Minibinder replacements against a bacterial ChrR-like cupin domain-containing protein

Target, a ChrR-like cupin domain-containing protein: MAMQNILPINPQLMDTMVRAEDAEWIPQPLDPQKAFIKVLYTGAESGRWAVHFRWLKGFVAPPHKHLSASHTFILKGKLQVRDGTLNTGDYIYEPNGMIHGATTALEDTEYLFICDGPVLFFDDTGFNAYLGWEELRRLQAGHAAAKKAAAKAAKPAPAKARAPAKAPARKSKAA

Starting binder: GLSPREVRDKLLEITDKFMEDLDNGKDVEDAIDDFVDAYKEFIDPDADTEKLRKYMEFLKENPQYAGVFFFPGLPKKKKR

Here is the predicted structure of the unmutated complex.
Amino acid sequence: MAMQNILPINPQLMDTMVRAEDAEWIPQPLDPQKAFIKVLYTGAESGRWAVHFRWLKGFVAPPHKHLSASHTFILKGKLQVRDGTLNTGDYIYEPNGMIHGATTALEDTEYLFICDGPVLFFDDTGFNAYLGWEELRRLQAGHAAAKKAAAKAAKPAPAKARAPAKAPARKSKAA
Amino acid sequence: GLSPREVRDKLLEITDKFMEDLDNGKDVEDAIDDFVDAYKEFIDPDADTEKLRKYMEFLKENPQYAGVFFFPGLPKKKKR
Repeated sequence: MAMQNILPINPQLMDTMVRAEDAEWIPQPLDPQKAFIKVLYTGAESGRWAVHFRWLKGFVAPPHKHLSASHTFILKGKLQVRDGTLNTGDYIYEPNGMIHGATTALEDTEYLFICDGPVLFFDDTGFNAYLGWEELRRLQAGHAAAKKAAAKAAKPAPAKARAPAKAPARKSKAA
Repeated sequence: GLSPREVRDKLLEITDKFMEDLDNGKDVEDAIDDFVDAYKEFIDPDADTEKLRKYMEFLKENPQYAGVFFFPGLPKKKKR
């Protein structure tokens, strides 16, 4: 097929594939017990990102502002949003500059979220956080590092590592 | 004031310093004080100090989230 032999001038402009079974659920810092994220795409070239959210029943996402447009497609479950509910198969487009009130998972919910740029988290005390493609890459790296550290501590490599498994006293100081 | 990106970049800088200070054995309360002082000096002089301290306590216990800048999941009820 001749058209498939046409490559972009920049060879880094290629598709990205994430196999669902290879992607990990990363606990979200907002509520690591109820909110999880799979990172699907982090586009340094565009500032765009795409994630698969999993929010267990009762999770409440705090208010925030989109600095770019976003797309949401509900894979399963039910979200309560400002103007009603989104159910399995529903789609919402959120324009640049939209400010959300709290969003509540009324059931265990999973959805695809695609955003064209960063999201700012605000509350009644002001600006709190910035989330974009770079932050998602840092989240992935931190999760991988935490898993590696946990695996090392849990390994019964054993006879050798057991004694120093205590929290490092020197980092906490004798305060 | 600073653009959202400039705020993020400064936050990364002072958060990295905080984590480095802890790794070097600095007293936790002193490291938090230094972070709060830097935040107020470079980002927002009117920042909610209690909220910043709670965020830094969360990061101390959850260093995998450094540089991501989410709420730690604590109540935000600071204004009357």

All structures and binding outcomes described here were predicted by computation, and none came from an assay.

The first mutant, R8L/P72T, scored below the starting design, which remained the template. In the binder's first helix, Arg8 had lain against target Tyr130 and formed salt bridges with Glu134 and Glu135, while binder Pro72, in a loop, only grazed target Pro29 and Leu30. The mutant could not be placed reliably on the target. Losing the charge pairing was a plausible cause, but the replacements were not separated.

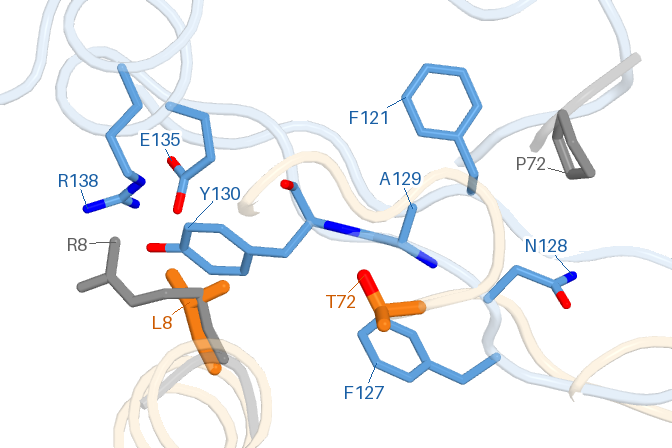
R8L/P72T laid onto the earlier design's pose near target Tyr130, Glu135 and Arg138, with old side chains gray, new ones orange and target residues blue. Throughout, dashed lines are the polar contacts of just the one model drawn; the text follows the consensus of the predictions, so the two can differ.

F69S was predicted to bind more weakly and was dropped. Phe69, in the binder's C-terminal loop, had rested on Ala129 in a target strand, and with serine no dependable pose emerged. Serine may have offered too little nonpolar surface to seat the loop.

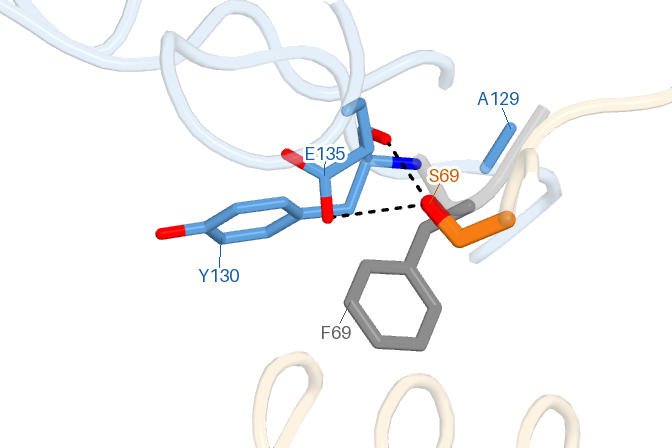
F69S beside target Ala129, Tyr130 and Glu135.

Y55K gave a predicted gain and became the template. Neither tyrosine nor lysine at this position in the binder's third helix touched the target consistently. The binder shifted, bringing its Val68 against target Glu135, while its Leu12 left target Arg138 and its Phe70 left target Leu30 and Phe121. These changes did not readily explain the gain.

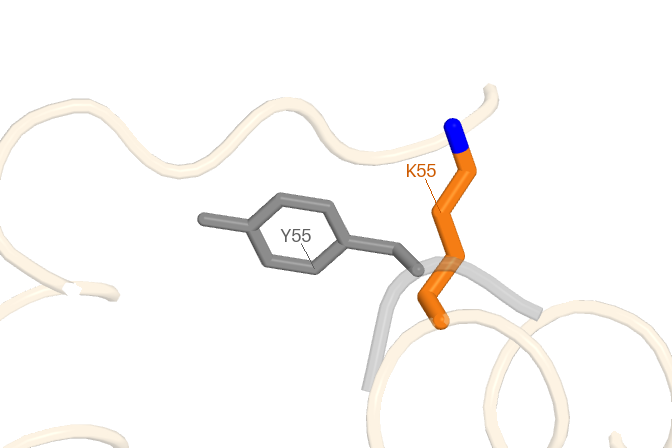
Y55K, with no target residue close enough to draw.

F69T/F70I scored above that template and replaced it. Binder Phe69 had by then only brushed target Asn128, whereas Thr69 hydrogen-bonded to the backbone of target Tyr130. Binder Ile70 kept Phe70's contact with target Pro29 but not with Ala129, and the pose moved, taking binder Val68 off target Glu135. Threonine, with both a hydroxyl and a methyl group, probably suited the exposed strand backbone, although this pair alone could not assign the credit.

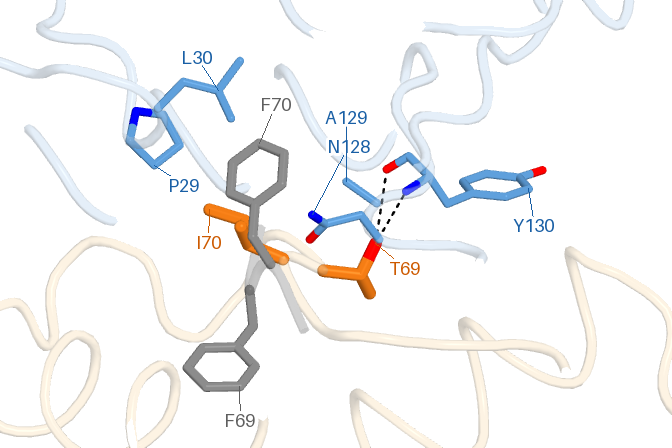
F69T/F70I among target Pro29, Leu30, Asn128, Ala129 and Tyr130.

L12F/F71L brought a large predicted loss and was set aside. Binder Leu12 had packed against target Arg138, and the backbone of binder Phe71 had hydrogen-bonded to that of target Asn128. No trustworthy pose remained to show which replacement did the damage.

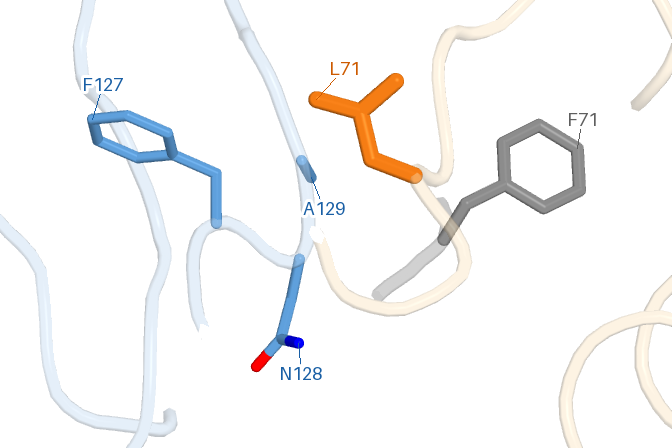
F71L near target Phe127, Asn128 and Ala129.

T69Y/R80Y scored below the template and was not kept. Binder Tyr69 gave up the hydrogen bond to the target's Tyr130 backbone, bonding instead to Gln28 and packing against Leu30, Phe121, Ala129 and Leu131 in a shifted pose. At the binder's C-terminus, Tyr80 reached target Phe127, where Arg80 had had no lasting partner. The added aromatic packing apparently did not make up for the altered seating of the loop.

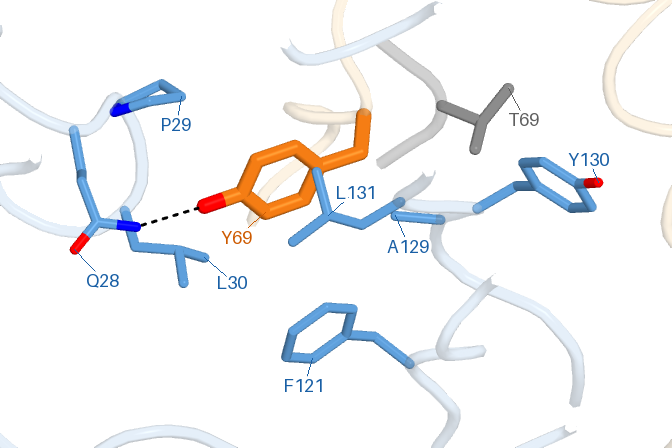
T69Y among target Gln28, Leu30, Phe121, Tyr130 and Leu131.

With K55T the binder was predicted to bind more weakly, so Lys55 stayed. Neither residue held a steady target contact. Binder Val68 picked up target Glu135 and Arg138, but binder Thr69 lost its bond to the target backbone and binder Ile70 left target Pro29. Since lysine outscored both tyrosine and threonine, its charge or flexibility may have helped position the loop indirectly.

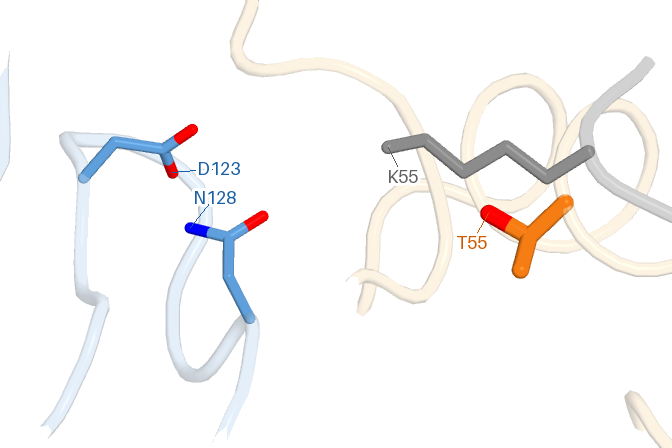
K55T with target Asp123 and Asn128.

D44G/F71Y produced a predicted gain and was carried forward. Binder position 44, in a loop, made no steady target contact before or after. Binder Tyr71 packed against target Asn128, in place of Phe71's backbone hydrogen bond to that residue. Neither replacement was tried alone, so the source of the gain stayed open.

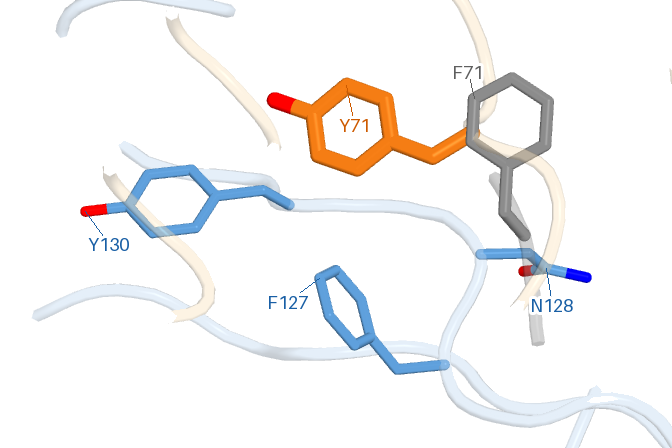
F71Y beside target Phe127, Asn128 and Tyr130.

M56G scored far above the template and took its place. Neither residue at this third-helix position engaged the target, yet the pose changed. Binder Arg5, Thr69 and Leu74 gained packing on target Tyr130, Ala129 and Leu30, respectively, while binder Lys51 lost a salt bridge to target Asp124. Glycine usually destabilizes a helix, but here removing the side chain may have let the binder settle more closely.

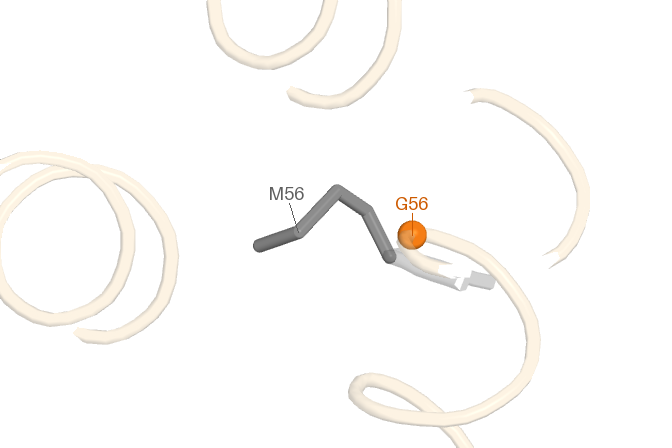
M56G, with no target residue within drawing range.

R8M was predicted to bind much more weakly and was discarded. Binder Met8 still lay against target Tyr130 but could not form salt bridges with Glu134 and Glu135 in the target's helix. Binder Arg5 picked up Glu135, while binder Thr69 and Lys76 lost their packing on target Ala129 and Val60. The positive charge seemed to be worth more than any repulsion from nearby target Arg138.

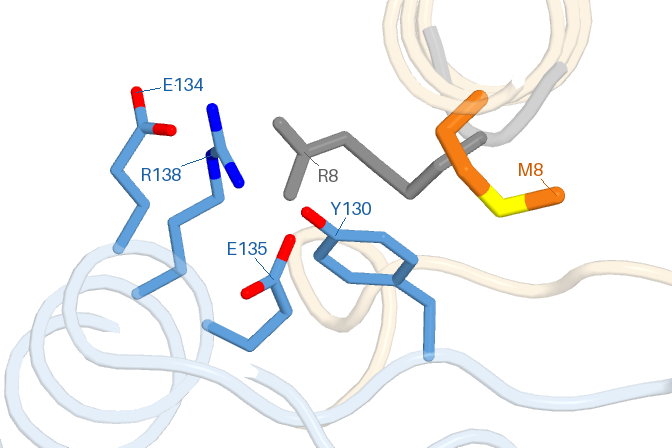
R8M facing target Tyr130, Glu134, Glu135 and Arg138.

K77A scored about level with the template, which was retained. In the binder's tail, Lys77 had scarcely reached target Pro63. Ala77 rested on target Ala102, while binder Lys76 came off target Val60, suggesting that these peripheral contacts mattered little or offset each other.

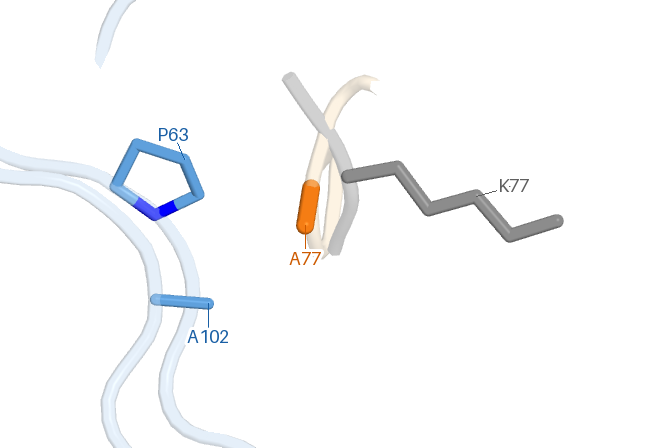
K77A near target Pro63 and Ala102.

T69F caused a large predicted loss, and Thr69 was kept. Threonine had packed on target Ala129 and bonded to the Tyr130 backbone, whereas phenylalanine, lacking a hydroxyl, only skimmed Asn128 and Ala129. As the pose shifted, binder Tyr65 left target Gln28 and Pro32, and binder Leu74 left target Leu30. This reversal isolated the value of threonine. The earlier results with serine and tyrosine, though on other templates, suggested that its compact, branched shape mattered as well as its hydroxyl.

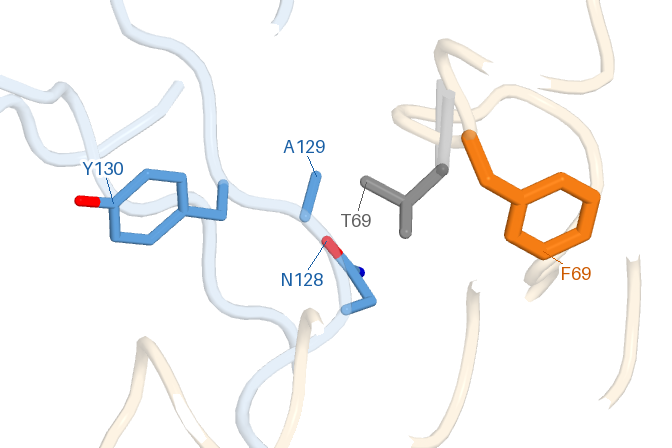
T69F against target Asn128, Ala129 and Tyr130.

R8L, this time alone, scored far below the template and was not adopted. Like methionine, leucine preserved the packing on target Tyr130 and forfeited the salt bridges. The binder moved, its Pro4 leaving target Leu120 and Tyr130 and its Val7 leaving target Phe127. The charge pairing therefore appeared to help anchor the first helix.

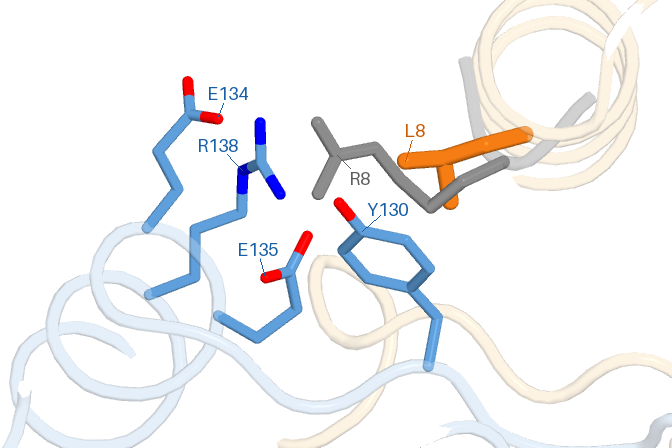
R8L beside target Tyr130, Glu134, Glu135 and Arg138.

For L11Y/L74I the predicted loss was large, and the template stood. Binder Tyr11 kept Leu11's contact with target Phe127 and added Asn128. Binder Leu74 had nestled among target Leu30, Phe121, Asn128 and Ala129, but Ile74 held none of them, and in the shifted pose binder Ile70 and Pro75 also came off target Pro29 and Asp123. Isoleucine's branching near the backbone may have fitted poorly, though Tyr11 could equally have displaced the binder.

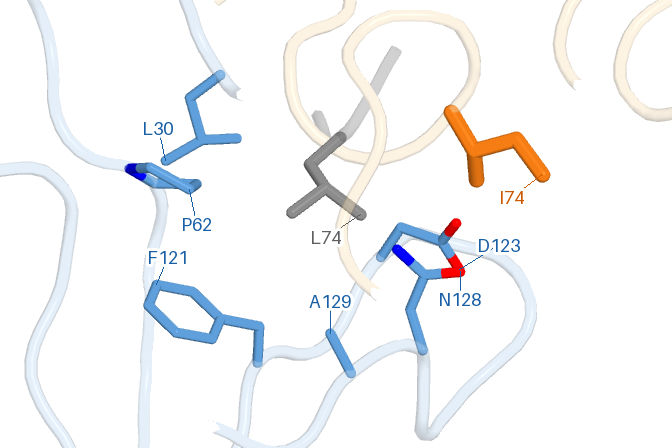
L74I near target Leu30, Phe121, Asn128 and Ala129.

G67V was predicted to bind far more weakly and was rejected. Gly67, in the binder's loop, had made only glancing contact with target Arg138, and the mutant had no reliable pose. Valine may have crowded the target's helix or prevented a backbone turn that glycine allowed.

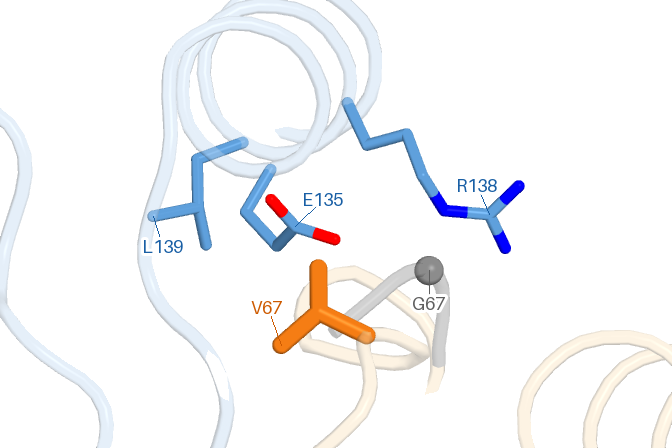
G67V next to target Glu135, Arg138 and Leu139.

P72A scored below the template, so Pro72 stayed. Alanine lost proline's light touch on target Pro29 and Leu30. Binder Ile70 also left target Leu131, and binder Leu74 left target Phe121 and Ala129. Proline's rigidity had probably kept these neighbors aimed at the target.

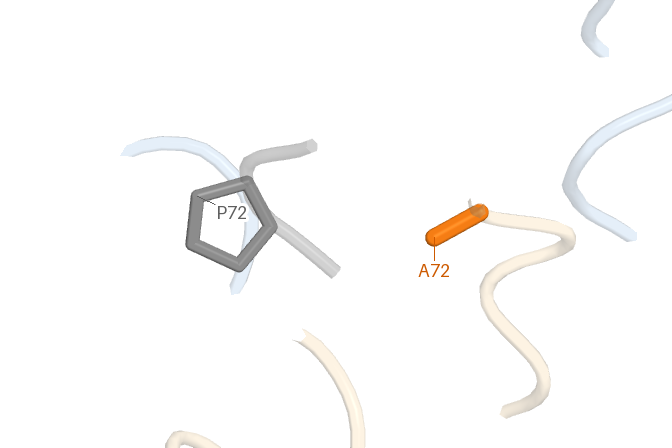
P72A with the old binder laid onto the new pose and no target residue close enough to draw.

The best design was the template reached with M56G, carrying D44G/Y55K/M56G/F69T/F70I/F71Y. It scored far above the starting design, and its interface was predicted with confidence.

Best design: GLSPREVRDKLLEITDKFMEDLDNGKDVEDAIDDFVDAYKEFIGPDADTEKLRKKGEFLKENPQYAGVTIYPGLPKKKKR

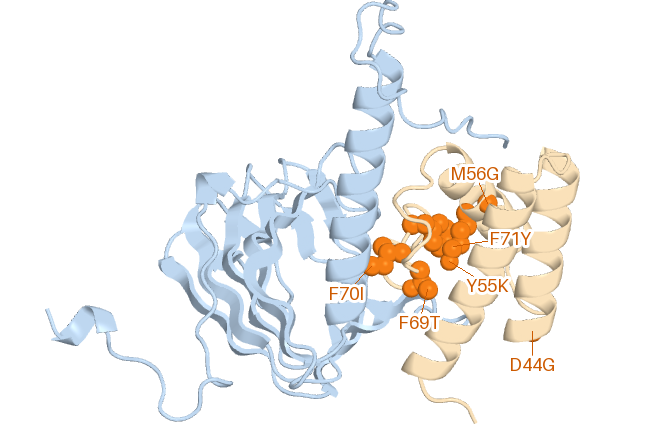
The whole final complex, with the target pale blue, the binder pale orange and the side chains that differ from the start as orange spheres.

Overall, the predictions favored a binder that held this target with both its first helix and its C-terminal loop. On the helix, they favored arginine at position 8, pairing with target Glu134 and Glu135, supported by Arg5 and by nonpolar Pro4, Val7 and Leu11 against target Leu120, Phe127 and Tyr130. In the loop, they favored threonine at 69 for the target's Tyr130 backbone, with aliphatic Ile70 and Leu74 covering the hydrophobic patch around target Leu30 and Phe121, and aromatic Tyr65 along the target's Pro27 to Pro32 loop. Binder Gly67, Pro72, Lys55 and Gly56 were preferred despite little or no direct contact, probably for their effects on shape. The predictions argued against neutral hydrophobic residues at 8, serine or aromatic rings at 69, valine at 67, alanine at 72 and the L11Y/L74I and L12F/F71L pairs, while position 77 tolerated alanine.